Antibody Fv variants against a MarR family protein from Halobacteria

Target sequence: MTEQRESRHDEGATADRATDVLSELGHETDREILMILVAESPLHIMDIARTADRHPITIDQTCARLYEHGQIHPVGRGLYEITDDGKRRIGDDSET

Starting Fv, numbered sequentially along each chain: VH: EVQLVQSGAEVKKPGESLKISCKGSGYTFTSYMIGWVRQMPGKGLEWMGDIFPGSGGTTYSEKFKVQVTISADKSISTAYLQWSSLKASDTAMYYCARTNLPPGSFSQGYFDYWGQGTLVTVSS VL: DIVMTQTPLSLSVTPGQPASISCRSSQSVLDFGGIYQLHWYLQKPGQSPQLLIYKASNRASGVPDRFSGSGSGTDFTLKISRVEAEDVGVYYCSQELHPPLTFGQGTKVEIK

The predicted pose of the binder on its target:
């Protein structure tokens, strides 16, 4: 048993499927934010949330993860800008 | 062990330029914002603006936006506040302060460590 | 801009007696996570400000438990259960949800 939470991995075939779904959901939200920031950067986190039509907490958590991975970086209070690595990720995902 | 050490007191004349400094130590300088706070003699605290040294990004209070420049040199872990032309009304104590978290969230930023202050006196 | 209004602006307290300082914001300072971005600082005579209370009710490290913060909506309170000589200084509330960051006018606490 591994839920991670809720939101995380599961095991065996089911674990691999839940992990794939959770990874895909995170990938989808990551892609949405990166696409928004490619189109207009820098943006305030509340403007990102409004454009994505998602709860600000979800955007905040996703942006923190993208920052940890070097795909966006903060440039001021609540303001994020996409990095070259973030742009490459969007290009790679589009080709896949 | 987190410390913010500011440059010493300044006595200047109106029209002169000035750049004061705030050196951070005991933490990863590029991971936290530095804010500048003015306290006029006998008055309260006024937020002037912030810088995130990791990106160089700045945010200013509209009141101070055209009066000062906030900058940082991350190679020496130092933030700066500067005037191109001082006025007598710039006479005040100036504090730098570190926020407790990086700047990217909508719901954070309180000043957990403060510099000792730099007194700037501008008089004829 | 969010205006932070403190009352009283000055308070003279006999040692050992309680003190209470009110801070009112002109707009909500509640973030989307349900956290009040309302903080309290103390500036002792001749010193830099120091953090006392963060997010309305959390004591900063090293702050004695005679200090407590509370409040909801737009009305917040700092209480000192028994004032000591080392508590003299000016107390500021602040909000950090909506730029520009703003402080209350300050409340000077003295021992009489």
């Amino acid at each position: 048993m591994t839920e991670q939470r809720e939101s995380r991995h599961d095991e065996g075939a089911t674990a691999d499927r839940a992990t794939d779904v959770l990874s895909e959901l995170g990938h989808e939200t990551d892609r949405e934010i990166l696409m928004i920031l490619v189109a207009e950067s820098p943006l305030h986190i509340m403007d990102i949330a409004r454009t994505a039509d998602r709860h600000p907490i979800t955007i905040d958590q996703t942006c923190a993860r993208l920052y940890e991975h070097g795909q966006i970086h903060p440039v001021g209070r609540g303001l994020y800008e996409i990095t070259d690595d973030g742009k490459r990720r969007i290009g790679d995902d589009s080709e896949t | 062990e987190v410390q913010l050490v500011q440059s010493g007191a300044e006595v200047k004349k109106p029209g002169e330029s000035l750049k004061i400094s705030c050196k951070g130590s005991g933490y990863t300088f590029t991971s936290y914002m530095i804010g500048w706070v003015r306290q006029m003699p006998g008055k309260g605290l006024e937020w002037m603006g912030d810088i995130f040294p990791g990106s160089g990004g700045t945010t200013y209070s509209e009141k101070f936006k055209v009066q000062v420049t906030i900058s940082a040199d991350k190679s020496i872990s130092t933030a700066y506040l500067q005037w191109s032309s001082l006025k007598a009304s710039d006479t005040a104590m100036y504090y730098c302060a570190r926020t407790n978290l990086p700047p990217g969230s909508f719901s954070q930023g309180y000043f957990d460590y403060w510099g000792q202050g730099t007194l700037v006196t501008v008089s004829s | 801009d969010i205006v932070m209004t403190q009352t009283p602006l000055s308070l003279s307290v006999t040692p050992g007696q309680p003190a209470s300082i009110s801070c009112r914001s002109s707009q909500s300072v509640l973030d989307f996570g349900g956290i009040y971005q309302l903080h309290w600082y103390l500036q002792k005579p001749g010193q830099s400000p120091q953090l006392l209370i963060y997010k309305a009710s959390n004591r900063a490290s090293g702050v004695p438990d005679r200090f407590s913060g509370s409040g909801s909506g737009t009305d917040f309170t700092l209480k000192i259960s028994r004032v000591e000589a080392e508590d003299v200084g000016v107390y500021y509330c602040s909000q950090e949800l909506h730029p520009p960051l703003t402080f209350g006018q300050g409340t000077k606490v003295e021992i009489k």

All structures and outcomes here are computed predictions, untested by experiment.

1. Heavy Thr99 to Val and light Leu101 to Tyr enter together. The threonine only grazes target Arg77, while the leucine rests against it. The predicted effect on target engagement is a large improvement over the starting sequence. Both new side chains contact Arg77, and the pose shifts: heavy Met33, Ser55 and Phe106 gain target Gly76, His73 and Tyr67, respectively, while heavy Pro103 loses target Pro74 and Gly78, and Phe106 leaves target Ile45. Closer enclosure of the arginine may help, but neither substitution can be credited alone. This variant becomes the parent sequence.

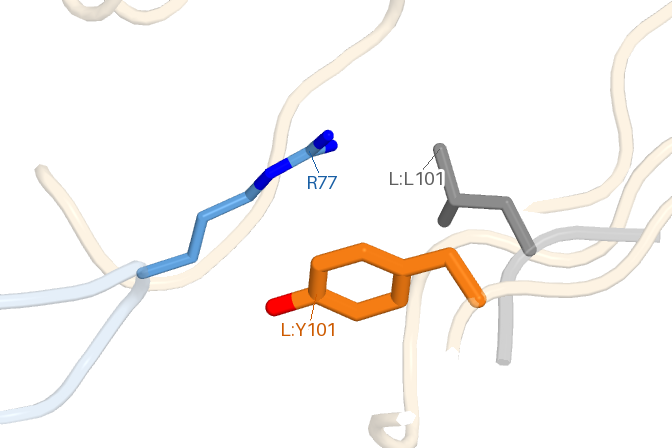
Light Leu101 to Tyr beside target Arg77, with the old side chain gray, the new one orange and the target blue. Here and below, any dashes link polar atoms that lie close in one sampled model; the description keeps to bonds found in a majority of the models.

2. Heavy Ser107 to Tyr replaces a CDR-H3 residue at the fringe of target Ile45, Asp60, Arg77 and Gly78. According to the structural model, the substitution increases binding. The tyrosine lies against target His44 and Ile45, its ring probably covering surface that serine is too short to reach. It joins the parent sequence.

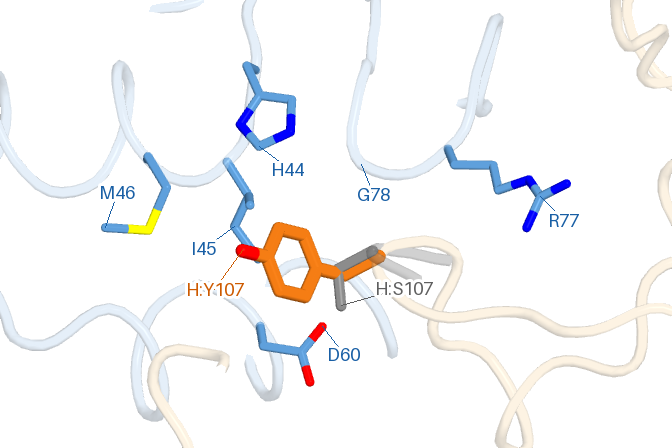
Heavy Ser107 to Tyr among target His44, Ile45, Met46, Asp60, Arg77 and Gly78.

3. Heavy Leu101 to Phe changes a CDR-H3 residue with no consistent target contact. Relative to the parent sequence, the modelled interaction is stronger. The phenylalanine reaches target Arg77, plausibly because an aromatic face pairs well with the flat, positively charged guanidinium group. The substitution is carried forward.

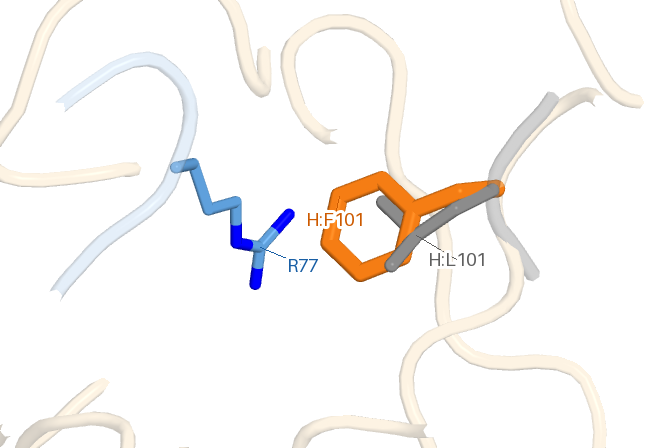
Heavy Leu101 to Phe beside target Arg77.

4. Light Phe32 to Asp alters a CDR-L1 ring that covers target Ile45, Met46, Pro56, Ile57 and Asp60. Given this substitution, the model expects greatly diminished binding. The aspartate retains only Met46 and Pro56. A carboxylate is probably costly to bury on this largely hydrophobic patch, and Asp60 may repel it. The parent sequence keeps Phe32.

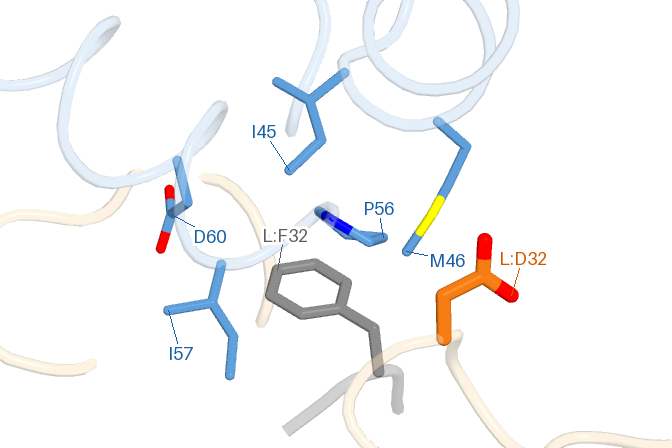
Light Phe32 to Asp with target Ile45, Met46, Pro56, Ile57 and Asp60.

5. Light Tyr101 to Leu restores the starting residue at a CDR-L3 position touching target Arg77. When it is introduced into the parent sequence, predicted binding declines. Leucine still meets Arg77, but heavy Phe101 no longer does. This suggests that the tyrosine contributes in its own right, perhaps by holding the arginine within reach of the heavy-chain ring. Tyrosine stays.

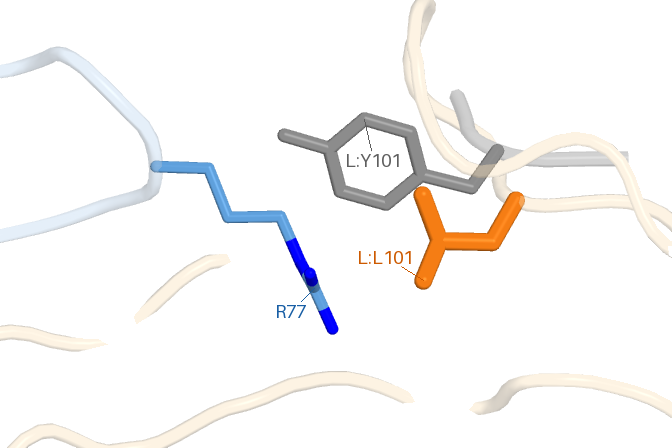
Light Tyr101 to Leu beside target Arg77.

6. Heavy Ser55 to Val changes a CDR-H2 residue that touches target His73 and hydrogen-bonds to the backbone of target Pro74. The computed effect is reduced engagement relative to the parent sequence. Valine keeps the His73 contact but lacks the hydrogen bond, and heavy Phe52 loses target Tyr67. The missing hydroxyl is a likely cause, and the variant is set aside.

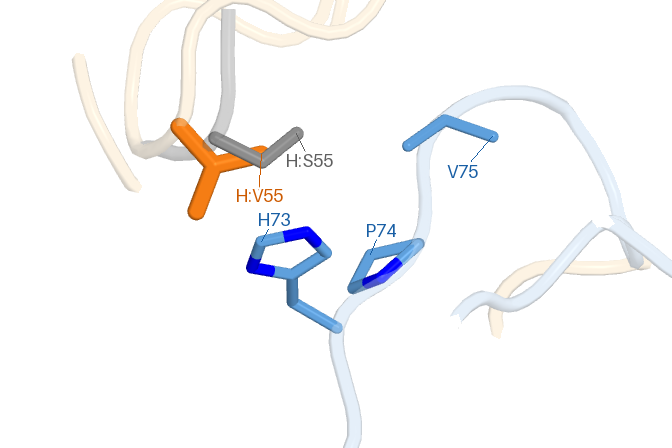
Heavy Ser55 to Val with target His73, Pro74 and Val75.

7. Heavy Ser105 to Asn is paired with heavy Phe106 to Val in CDR-H3. The serine hydrogen-bonds to target Asp60; the phenylalanine contacts target Tyr67, Pro74 and Tyr80 and shares a backbone hydrogen bond with target Gly78. According to the structural model, the pair decreases binding. Asn105 merely brushes Asp60, Val106 trades the ring's contacts for a hydrogen bond from its backbone to Asp60, and heavy Phe101 gains Pro74. Lost aromatic packing, the lost serine bond or both could be responsible. Neither substitution is kept.

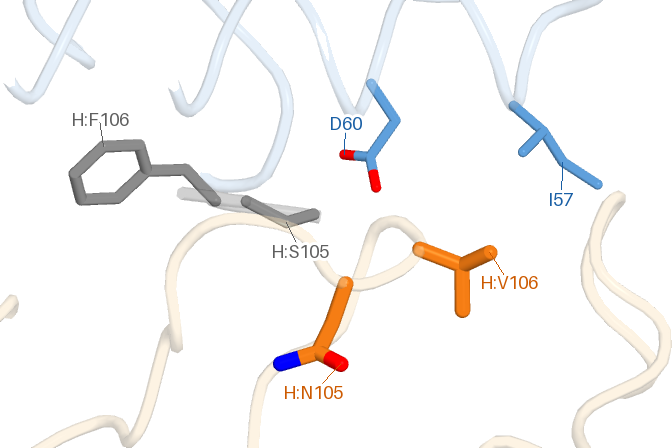
Heavy Ser105 to Asn and Phe106 to Val near target Ile57 and Asp60, with the old binder laid onto the new pose.

8. Heavy Met33 to Gln replaces a CDR-H1 side chain lying on target Pro74, Gly76 and Arg77. Relative to the parent sequence, it makes the predicted interaction weaker. Glutamine only skims Gly76 and Arg77. Since the two side chains are similar in length, the site appears to prefer a nonpolar surface to an amide. The parent sequence is unchanged.

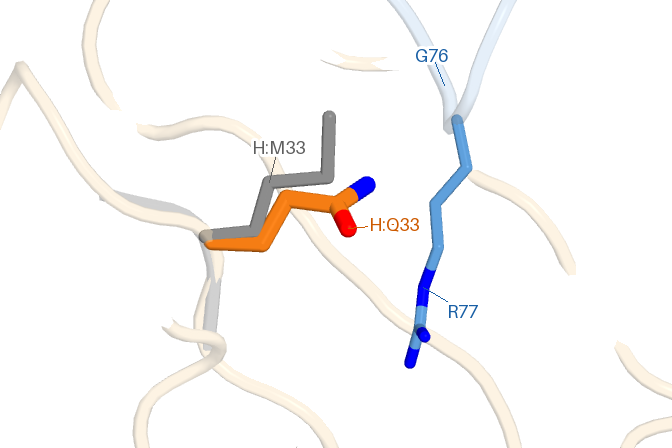
Heavy Met33 to Gln near target Gly76 and Arg77, with the old binder overlaid on the new pose.

9. Heavy Asp50 to Phe changes a CDR-H2 residue that forms a salt bridge with target Arg77. Given this substitution, the model expects sharply diminished binding. The ring touches Arg77, but the salt bridge is gone and heavy Val99 loses its contact with the arginine. Aromatic packing apparently cannot replace charge pairing here. Asp50 is retained.

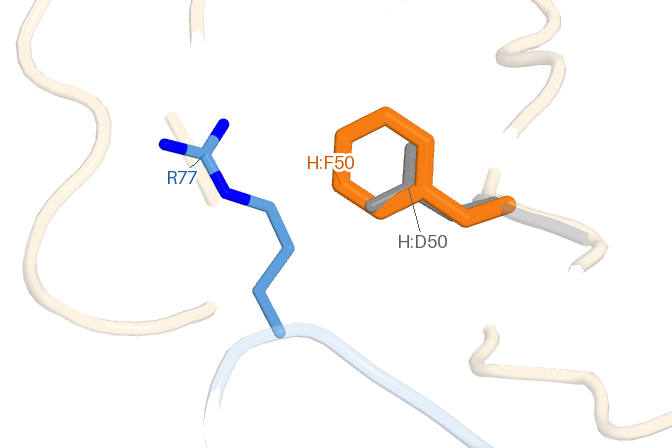
Heavy Asp50 to Phe beside target Arg77.

10. Heavy Phe106 to Pro replaces the residue that rests on target Tyr67, Pro74 and Tyr80 and bonds to the target Gly78 backbone. When it enters the parent sequence, modelled binding declines steeply. Proline makes only glancing contact with target Ile45, Asp60 and Gly78, and heavy Ser105 loses its hydrogen bond to Asp60. Lacking both an aromatic ring and a backbone NH, proline probably removes packing and disturbs the loop. The variant is dropped.

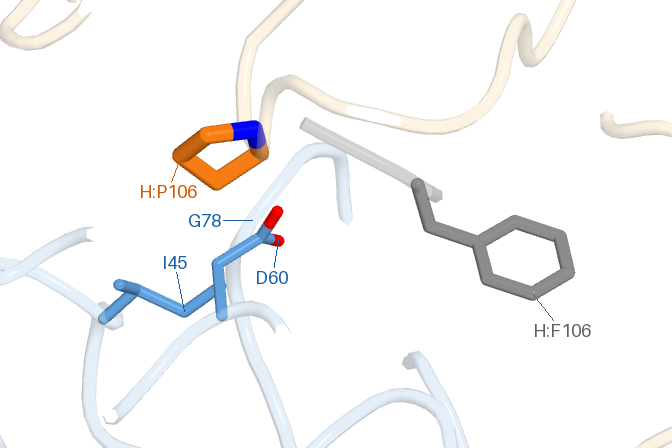
Heavy Phe106 to Pro near target Ile45, Asp60 and Gly78, with the old binder laid onto the new pose.

11. Heavy Ser55 to Trp exchanges the serine that contacts target His73 and bonds to the target Pro74 backbone. The predicted effect on engagement is a reduction relative to the parent sequence. Tryptophan touches target Tyr67, His73 and Pro74, but the hydrogen bond disappears and heavy Phe52 loses Tyr67. As with valine, added bulk seems not to compensate for a small, well-placed hydroxyl. Ser55 stays.

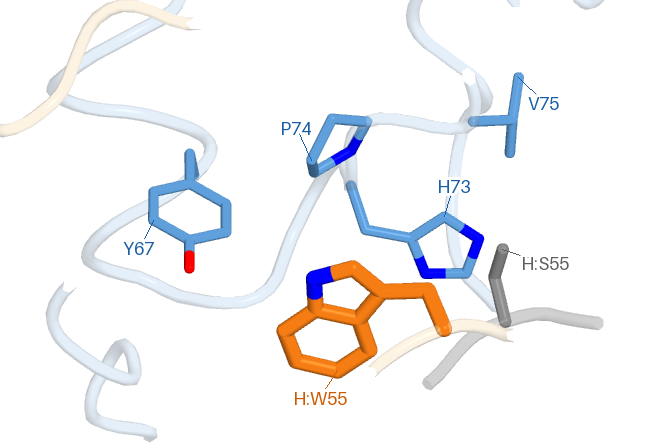
Heavy Ser55 to Trp with target Tyr67, His73, Pro74 and Val75.

12. Heavy Gly57 to Ile adds a side chain where CDR-H2 just grazes target Val75. According to the structural model, binding decreases greatly. The variant cannot be placed reliably on the target, so contacts offer no explanation. The loop may need glycine's small size or backbone freedom, and the parent sequence keeps it.

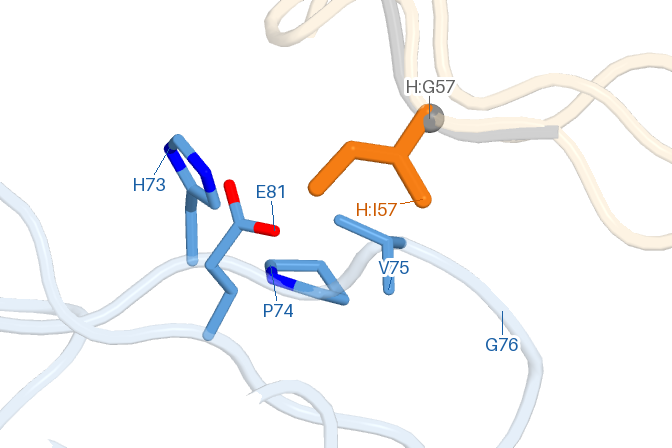
Heavy Gly57 to Ile near target His73, Pro74, Val75, Gly76 and Glu81, with the variant laid onto the parent's pose.

13. Heavy Phe52 to Trp enlarges a CDR-H2 ring seated against target Tyr67 and Pro74. Relative to the parent sequence, the computed interaction is weaker. Tryptophan keeps Pro74 but loses Tyr67, suggesting that the larger ring cannot settle in the same way. Phe52 is retained.

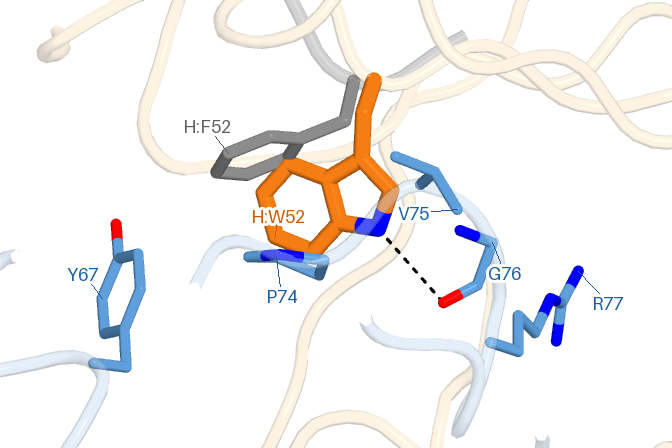
Heavy Phe52 to Trp with target Tyr67 and Pro74 through Arg77.

14. Heavy Gly57 to Tyr accompanies heavy Tyr107 to Pro. The glycine sits at the edge of target Val75, and Tyr107 contacts target His44, Ile45 and Gly78. Given both substitutions, the model expects much poorer binding. In a shifted pose, Tyr57 meets target His73 and Val75 and hydrogen-bonds to target Glu81, while Pro107 touches target Ile45 and Tyr80 and bonds backbone to backbone with Gly78. Despite further gains nearby, heavy Phe101, Ser105 and Phe106 lose their respective interactions with target Arg77, Asp60 and Tyr67. These losses may outweigh the gains, though neither substitution can be singled out. Both are discarded.

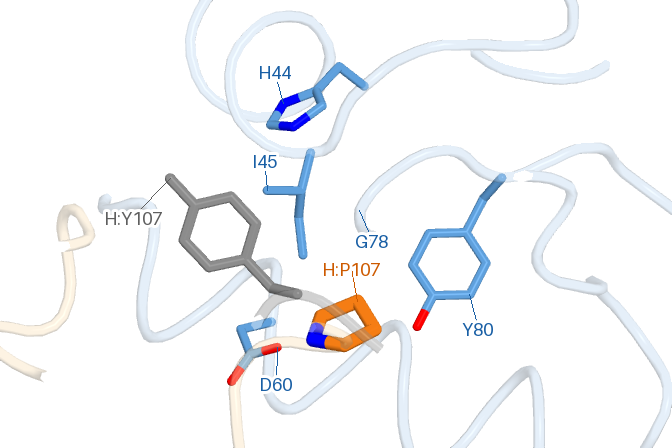
Heavy Tyr107 to Pro with target His44, Ile45, Asp60, Gly78 and Tyr80.

15. Heavy Gly57 to Val and heavy Gly104 to Leu replace glycines that lightly touch target Val75 and Ala64, respectively. When they are introduced into the parent sequence, predicted binding falls sharply. Val57 rests on Val75 and Leu104 brushes target Glu68, but heavy Phe52 loses target Tyr67 and heavy Ser55 loses target His73 and Pro74. A side chain at heavy position 57 may displace CDR-H2, consistent with the other variants there, although Leu104 could also contribute. Neither is kept.

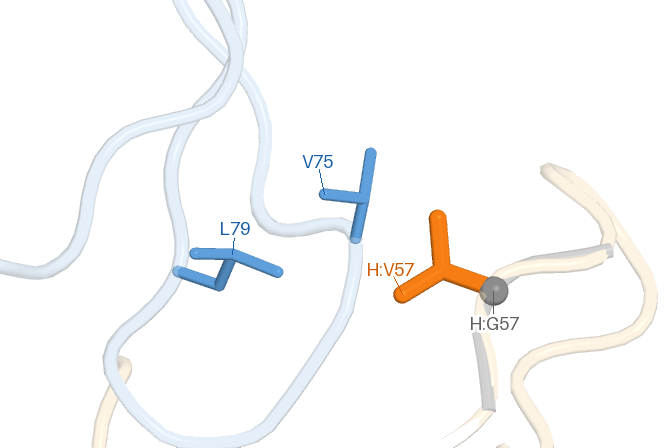
Heavy Gly57 to Val near target Val75 and Leu79, with the old binder overlaid on the new pose.

16. Heavy Met33 to Phe changes the side chain that contacts target Pro74, Gly76 and Arg77. The predicted effect is improved engagement relative to the parent sequence. Phenylalanine preserves those contacts and adds target Val75. Taken with the glutamine result, this suggests that the stretch favors a broad nonpolar partner. The substitution is carried forward.

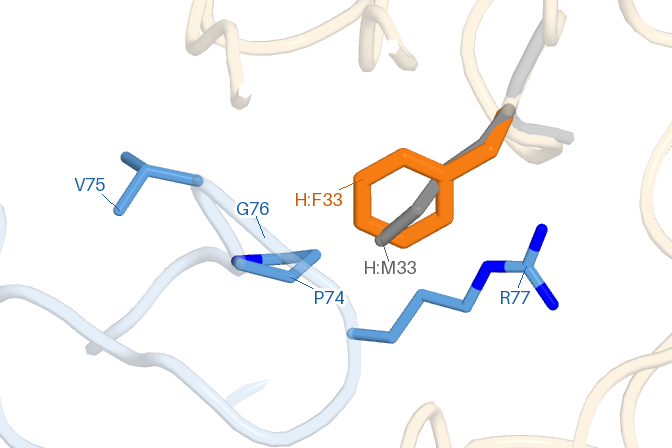
Heavy Met33 to Phe with target Pro74, Val75, Gly76 and Arg77.

Variant 16 ranks best overall, combining heavy Met33 to Phe, Thr99 to Val, Leu101 to Phe and Ser107 to Tyr with light Leu101 to Tyr. Its interface is modelled with confidence, and its predicted binding is far better than that of the starting sequence.

Final Fv: VH: EVQLVQSGAEVKKPGESLKISCKGSGYTFTSYFIGWVRQMPGKGLEWMGDIFPGSGGTTYSEKFKVQVTISADKSISTAYLQWSSLKASDTAMYYCARVNFPPGSFYQGYFDYWGQGTLVTVSS VL: DIVMTQTPLSLSVTPGQPASISCRSSQSVLDFGGIYQLHWYLQKPGQSPQLLIYKASNRASGVPDRFSGSGSGTDFTLKISRVEAEDVGVYYCSQELHPPYTFGQGTKVEIK

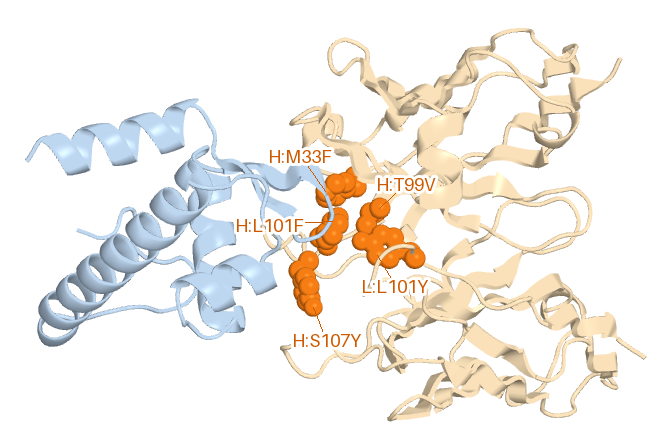
The final complex, with the target pale blue, the binder pale orange and side chains that differ from the start as orange spheres.

The predictions favor a binder that surrounds target Arg77, with carboxylates at heavy Asp50 and light Glu96, packing from heavy Phe33, Val99 and Phe101 and light Tyr101, and a backbone hydrogen bond from heavy Gly109. Aromatic rings also suit the neighboring surfaces: heavy Phe52 and Phe106 on target Tyr67 and Pro74, heavy Tyr107 on target His44 and Ile45, and light Phe32 on the hydrophobic patch around target Met46 and Pro56. Small hydroxyl side chains at heavy Ser55 and Ser105 supply hydrogen bonds to the target's Pro74 backbone and Asp60. The predictions argue against losing the heavy Asp50 charge, putting polar residues at heavy 33 or light 32, enlarging heavy 52 or 55, replacing the heavy Phe106 ring with proline, or adding a bulky side chain at heavy Gly57.